The site on this bacterial ChrR-like cupin domain-containing protein poses an awkward chemical problem. It is built mostly from loops, with histidines, acidic side chains and backbone groups lying among a few hydrophobic ones. A binder has to cover the nonpolar patches while replacing the hydrogen bonds that the polar groups would otherwise make with water. Nothing here is measured: all structures and effects on binding are computed predictions.

Target sequence: MAREPQGGTVMTEISINSADLPWERAENYPDGTMRKTLRKDSSGNPLTMLLKLPPGFAMDEHSHVVTEHHYLLEGEYEVKGEIFRAGQYHLISQHTDHGPFRSANGALLLVIWES

Starting minibinder, 74 residues: QPNVYILERDVEVAEPVNAAAIKAARDRYHEMIREYGAEQGLSPYSYNIVLKSRLIFSGGKWKMRYRGTIRRRN

Folding the sequences together gives this model.
Amino acid sequence: MAREPQGGTVMTEISINSADLPWERAENYPDGTMRKTLRKDSSGNPLTMLLKLPPGFAMDEHSHVVTEHHYLLEGEYEVKGEIFRAGQYHLISQHTDHGPFRSANGALLLVIWES
Amino acid sequence: QPNVYILERDVEVAEPVNAAAIKAARDRYHEMIREYGAEQGLSPYSYNIVLKSRLIFSGGKWKMRYRGTIRRRN
């Protein structure tokens, strides 16, 4: 017996203007780091967020068990001595090292983890 | 829920010991991290890994000795 589609339609689209969200402290990131969470996993962890790096931001080299995307929206950041400016995209494959990561004057990133 | 977890493992490196064999060991170690994290109740989207490793020869086999520091982000 086939299941009927749900009446009332389940919304599958997320539509958010980030200007309507408050900045929150990004726990366990370097002091001064702020974020706006746009999408979460089932446990409430960010899957898509804006990440605002303060001037003097530094994070040591690290890896992940999931693939991560960065898109630089504003400012600059430095990875392994190379400086990137707005428009820069990085795909950080799972299991690979990323960093060391620095931002002397601050930056705004879109960060996405692949689920 | 702790903010930091440590996982230490030796992972066999297939011969010939080359970049592909080392990458395979690193991939397997990260799979062990993901499994361990799940056992600790950690979402795979919730942590960073700082990894130290060295290649060793022990028990007649090449192995990569890993120490991973798992740091929660959330």

The binder's first helix and second strand meet the target loop that runs from His62 to Val66. On the helix, His30 hydrogen-bonds to target Ser63, while Ile33 and Arg34 cover target Val65. On the strand, Ile49 pairs backbone to backbone with target Ser63. The binder loop around Tyr45 and the C-terminal tail extend the interface. Each mutant is made from, and compared with, the best design so far, called the parent sequence.

## Mutant 1: H30L

Carrying H30L, the binder is predicted to be far weaker than the parent sequence. His30, in the first helix, hydrogen-bonds to target Ser63 and rests against Val65 and His95. With leucine, no reliable bound arrangement emerges. Leucine has neither a flat ring nor a polar group, and either absence could be responsible.

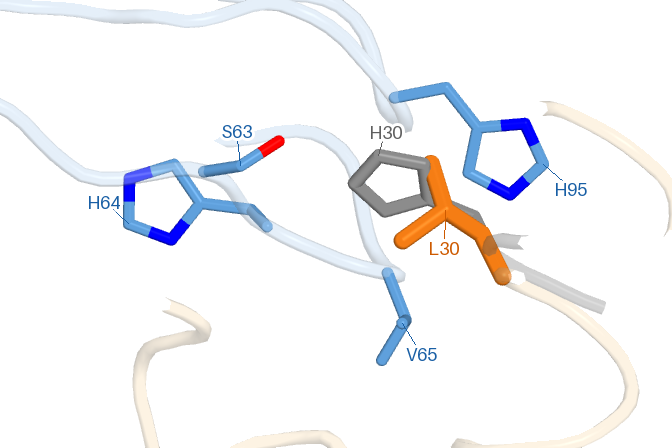
H30L, with the old side chain in gray, the new one in orange, and target Ser63, His64, Val65 and His95 in blue. These views use one predicted model apiece and draw its polar contacts as dashes; a bond that most other predictions lack is treated as absent in the text.

## Mutant 2: H30Y

For the H30Y variant, we'd expect stronger binding than the parent's. Tyrosine keeps the hydrogen bond to target Ser63 and the contact with His95, and now also lies against Ser63. The backbone of binder Ile49 gains a hydrogen bond to that serine too, although binder Arg26 loses its links to target His95 and Asp97. A longer polar aromatic side chain seems to fit better around Ser63. This mutant becomes the parent sequence.

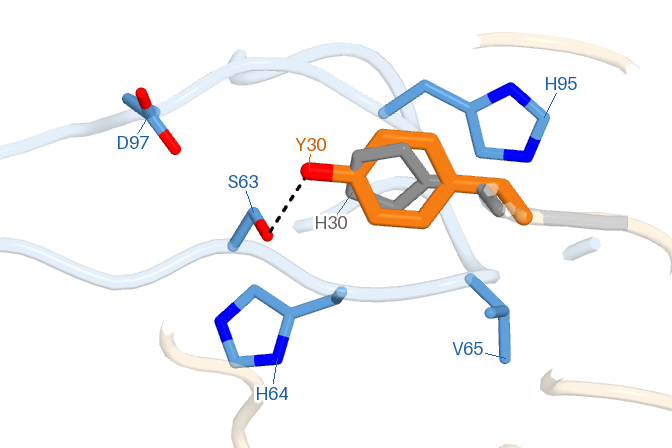
H30Y beside target Ser63, Val65, His95 and Asp97.

## Mutant 3: Y30L and R34K

If the binder takes Y30L and R34K, it is predicted to bind far less strongly. In the parent's helix, Tyr30 hydrogen-bonds to target Ser63, while Arg34 lies over Val65 and bonds to its backbone. The mutant cannot be placed on the target with confidence. Given mutant 1, leucine could account for this alone, so the effect of the shorter lysine remains unknown.

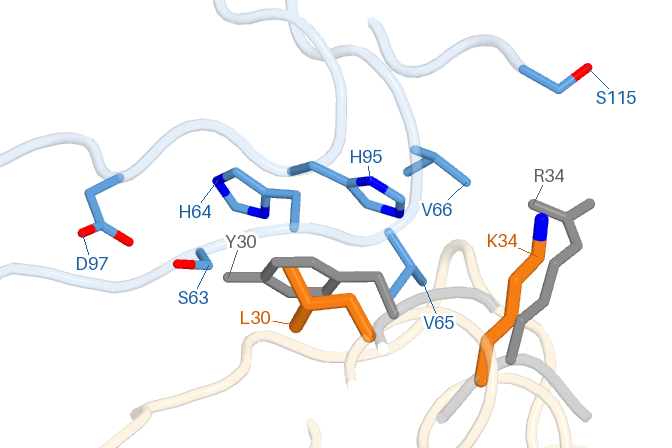
Y30L and R34K with target Ser63, Val65, Val66 and His95.

## Mutant 4: I49F and V50I

The variant with I49F and V50I is expected to bind much more weakly than the parent. Both positions are in the second strand. Phe49 retains the backbone hydrogen bonds to target Ser63 but loses isoleucine's close fit against Ser63 and His64, and binder Tyr30 also stops nestling against Ser63. Residue 50 only grazes target Glu61 and His62, before and after, so suspicion falls on position 49.

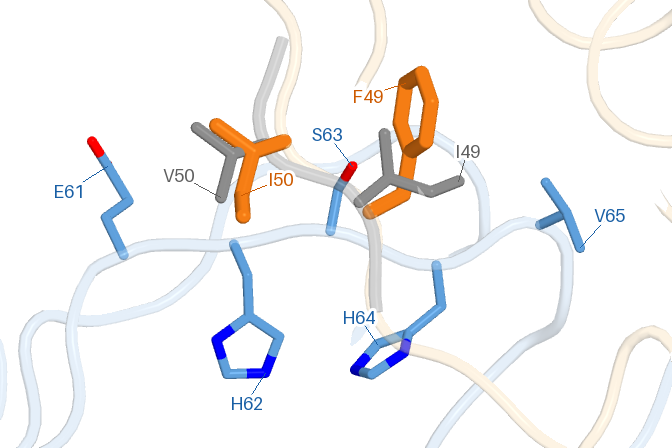
I49F and V50I alongside target residues Glu61 to Val65.

## Mutant 5: I49F

For I49F alone, the predicted verdict is a severely impaired binder. Where Ile49 fits against target Ser63 and His64, phenylalanine yields no trustworthy complex. The substitution is thus enough to do the damage without V50I. A plausible reading is that this spot accommodates a compact, branched side chain but not a broad ring.

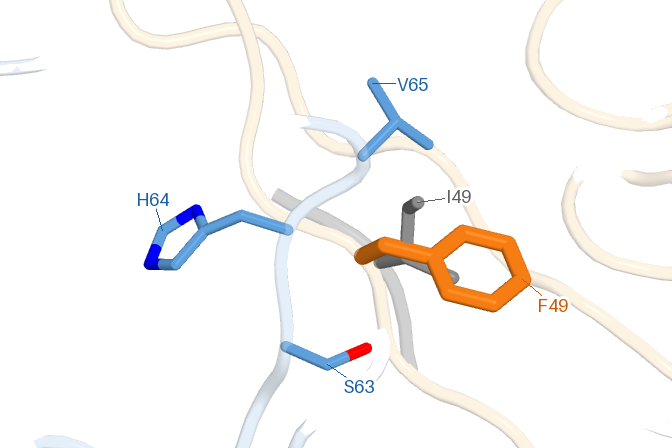
I49F near target Ser63, His64 and Val65.

## Mutant 6: L51I

With L51I, the binder is predicted to bind no differently from the parent. Neither leucine nor isoleucine at this second-strand position makes lasting contact with the target, which fits a neutral exchange of similar side chains. Binder Arg26 regains its salt bridge to target Asp97 and binder Val50 meets target His62, without evident benefit. The substitution is not kept.

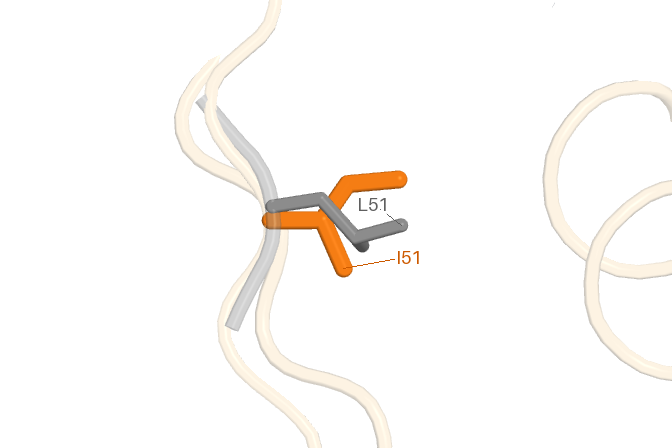
L51I, with no target residue near enough to be drawn.

## Mutant 7: N48S and N74F

For N48S with N74F, we'd expect binding on par with the parent's. In the second strand, Ser48 still touches target His62 but lacks asparagine's hydrogen bond to His64. At the C-terminus, Phe74 gives up hydrogen bonds to target Arg35 and Asn45 and merely brushes the surface. Binder Arg73 also loses its bond to target His64 while gaining contact with Met59. These hydrogen bonds may be worth little, as is common where water competes, or the changes may offset each other. The parent sequence stays.

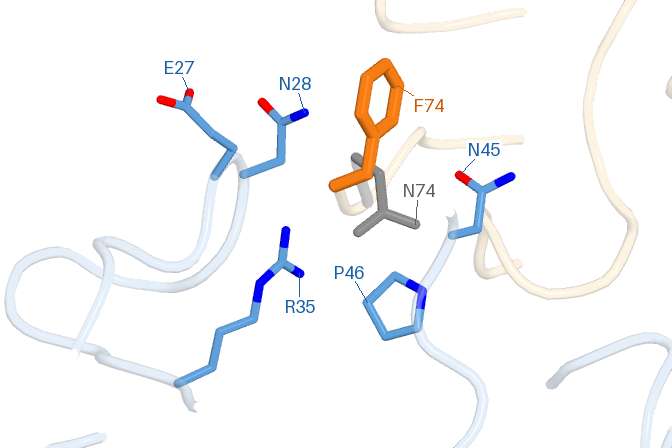
N74F among target Glu27, Asn28, Arg35 and Asn45.

## Mutant 8: I33E and N48R

If I33E and N48R are introduced, the binder is expected to hold the target far less strongly. In the parent, helix residue Ile33 covers target Val65, and strand residue Asn48 sits by target His62 and His64. The mutant has no dependable binding geometry. A carboxylate beside a valine could be costly, as could a long cation crowded against the histidines, but the pair cannot be disentangled here.

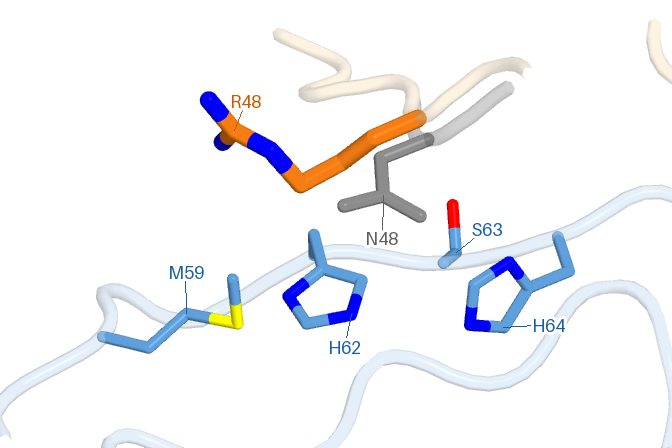
N48R, laid onto the parent's pose, with target Met59, His62, Ser63 and His64.

## Mutant 9: I49Y and R73F

The mutant combining I49Y and R73F is predicted to show much weaker binding. In the parent, Ile49 fits against target Ser63 and His64, while Arg73 in the tail lies along target Tyr29 and Trp113 and hydrogen-bonds to His64. No convincing complex is found after the substitutions. Another ring at position 49 echoes I49F, though R73F may contribute.

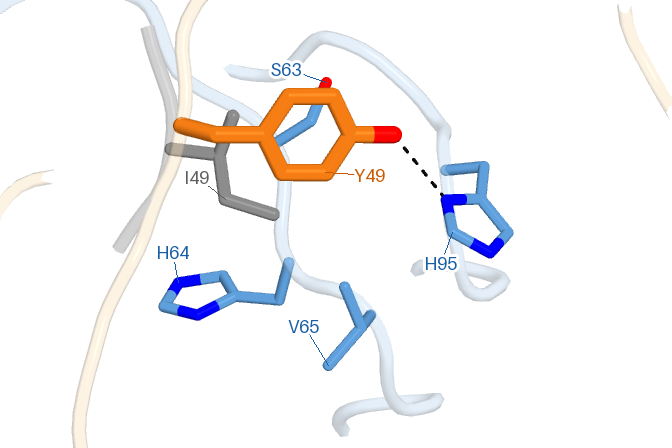
I49Y with target Ser63, His64, Val65 and His95.

## Mutant 10: P44N and S46E

For P44N with S46E, the computed verdict is a greatly impaired binder. Both sit in the loop before the second strand, where Pro44 skims target Val65 and Val66 and Ser46 touches target Asn45. The mutant's position on the target is uncertain, and such light contacts do not explain so large an effect. Losing proline may loosen the loop, or glutamate may be too large or too charged for its spot.

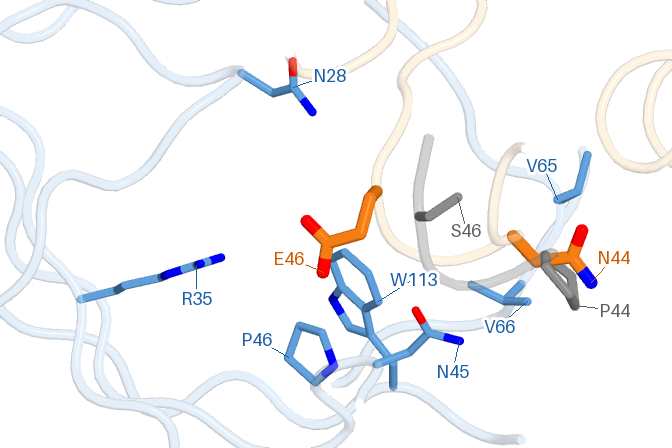
P44N and S46E with target Asn45, Pro46, Val65 and Val66.

## Mutant 11: S43R and R73I

Carrying S43R and R73I, the binder is expected to be weaker than the parent. In the loop, Arg43 turns a hydrogen bond with target Asp41 into a salt bridge and also reaches the target's own Ser43 and Asn45. In the tail, Ile73 keeps contact with target Tyr29 but not Trp113 or His64. Binder Tyr45 gains a bond to target Asp41 while losing interactions with Val66, Glu114 and Ser115. Either substitution could carry the cost, and a new salt bridge clearly does not guarantee a better design.

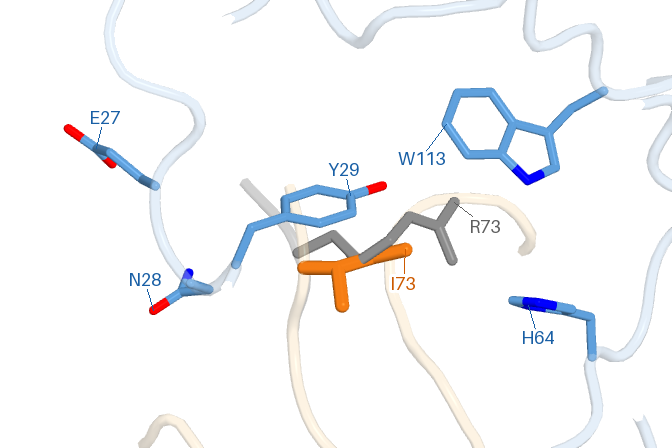
R73I near target Asn28, Tyr29, His64 and Trp113.

## Mutant 12: Y47H and R73F

For the Y47H and R73F variant, we'd expect binding far weaker than the parent's. In the second strand, His47 keeps the backbone hydrogen bond to target His64 but no longer covers Val65. Phe73 leans on target Asn28 and Tyr29, leaving Trp113 and His64, and binder Ser43 loses its bond to target Asp41. Uncovering Val65 with a smaller, more polar ring is a reasonable suspect, although neither substitution is tested alone.

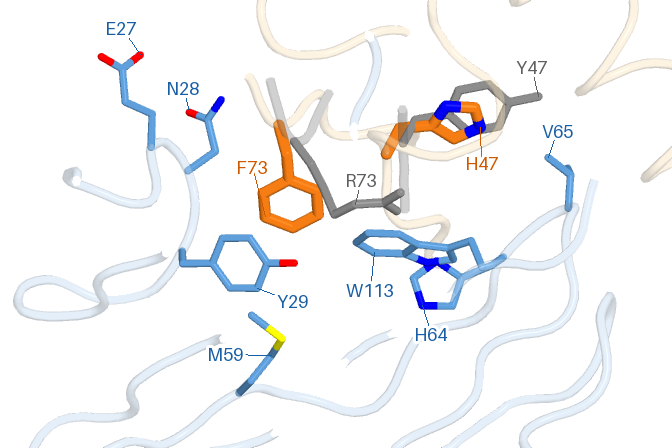
Y47H and R73F with target Asn28, Tyr29, His64, Val65 and Trp113.

## Mutant 13: N48D and R73L

If the binder receives N48D and R73L, it is predicted to bind more strongly. Asp48 lies against target His62 and His64, and Leu73 touches target Tyr29. Neither retains its predecessor's hydrogen bond to His64, and position 73 also leaves Trp113, so the contacts offer no obvious reason for the gain. Perhaps the histidines prefer a nearby carboxylate to an arginine, or leucine suits the Tyr29 ring. Neither substitution can be credited alone, and both enter the parent sequence.

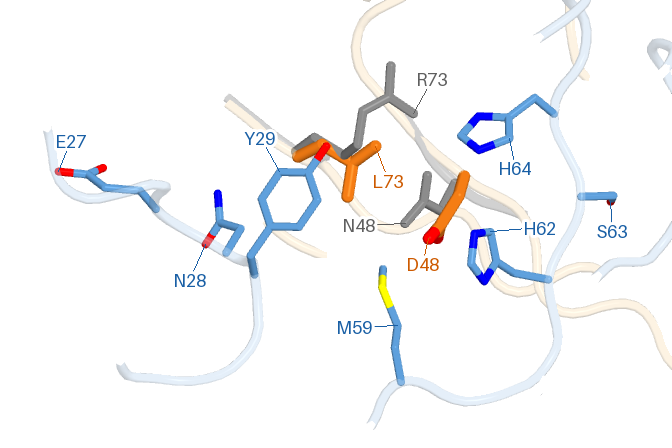
N48D and R73L with target Tyr29, Met59, His62 and His64.

## Mutant 14: Y30L

The Y30L variant is expected to bind far more weakly than its new parent. Here Tyr30 hydrogen-bonds to target Ser63 and nestles among Ser63, Val65 and His95. Leucine once more leaves the binder without a credible placement. Its failure in different backgrounds suggests that hydrophobic bulk alone cannot serve at this helix position.

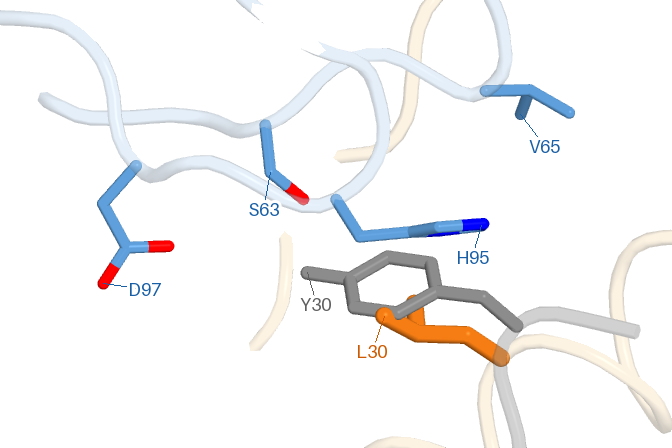
Y30L beside target Ser63, Val65, His95 and Asp97.

## Mutant 15: R54E

For R54E, the predicted verdict is an improved binder. Position 54 lies farther along the second strand, where neither arginine nor glutamate consistently touches the target, and no contacts change elsewhere. The interface therefore does not explain the result. The charge reversal might act through the binder's own fold, but that is conjecture. R54E is carried forward.

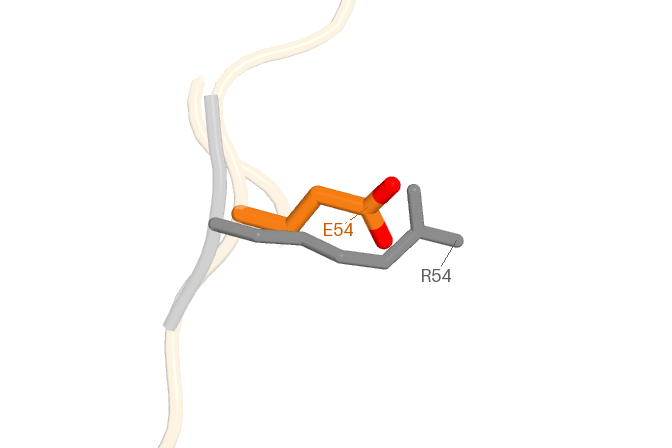
R54E, with no target residue close enough to appear.

## Mutant 16: S43H and R71Y

Carrying S43H and R71Y, the binder is predicted to be much weaker than the parent. In the loop, His43 keeps the hydrogen bond to target Asp41 and adds one to Asn45. In the third strand, however, Tyr71 loses arginine's salt bridge to target Asp60 and finds no stable replacement. Binder Asn74 also lets go of target Arg35 and Asn45. The missing charge pair is a tempting explanation, but a larger residue at 43 also accompanies the decline in mutant 11. Neither substitution is kept.

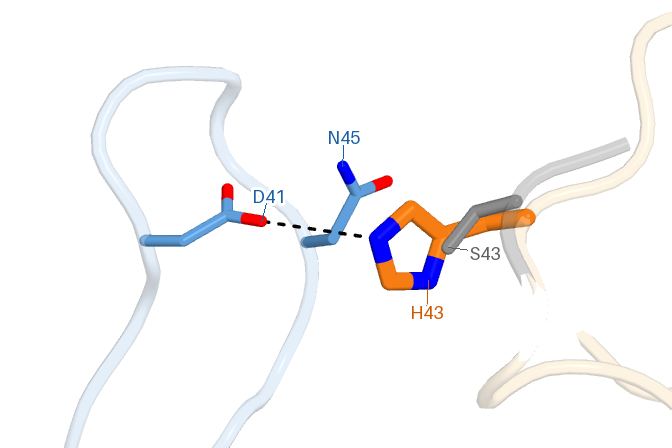
S43H beside target Asp41 and Asn45.

## What this target wants

The best design overall is mutant 15, which carries H30Y, N48D, R54E and R73L. It is predicted to bind far better than the starting design, and its interface is modelled with confidence.

Final sequence: QPNVYILERDVEVAEPVNAAAIKAARDRYYEMIREYGAEQGLSPYSYDIVLKSELIFSGGKWKMRYRGTIRRLN

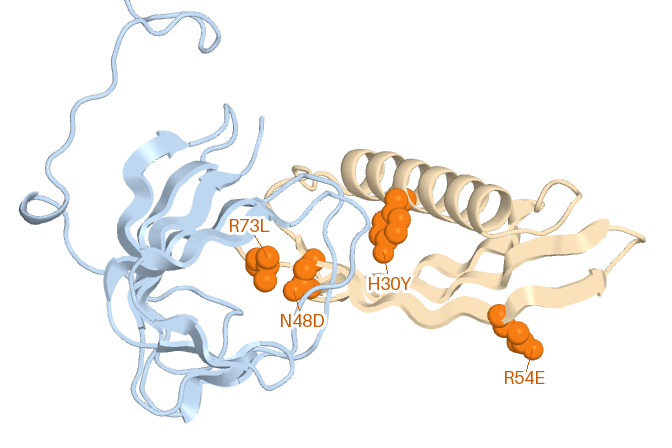
The whole final complex, with the target in pale blue, the binder in pale orange and the side chains that differ from the start as orange spheres.

The predictions favor a binder centered on target Ser63, His64 and Val65. The clearest preferences are at binder positions 30 and 49. Position 30 wants an aromatic side chain that can hydrogen-bond to Ser63, with tyrosine ahead of histidine and leucine to be avoided. Position 49 does better with isoleucine than with an aromatic ring, joining backbone pairing to a close side-chain fit. Binder Ile33, Arg34 and Tyr47 supply nonpolar surface around target Val65 and seem worth preserving, though that evidence comes from paired substitutions.

Around this center, the predictions favor Asp48 by the target histidines together with Leu73 against target Tyr29, plus Glu54 away from the interface. More tentatively, they favor leaving the binder loop from Ser43 to Ser46 intact, with its small serines and its proline, and keeping the positive Arg71 opposite target Asp60. Glutamate at 33, arginine at 48 and phenylalanine at 73 appear only in double mutants with much weaker predicted binding, and are best avoided until examined singly.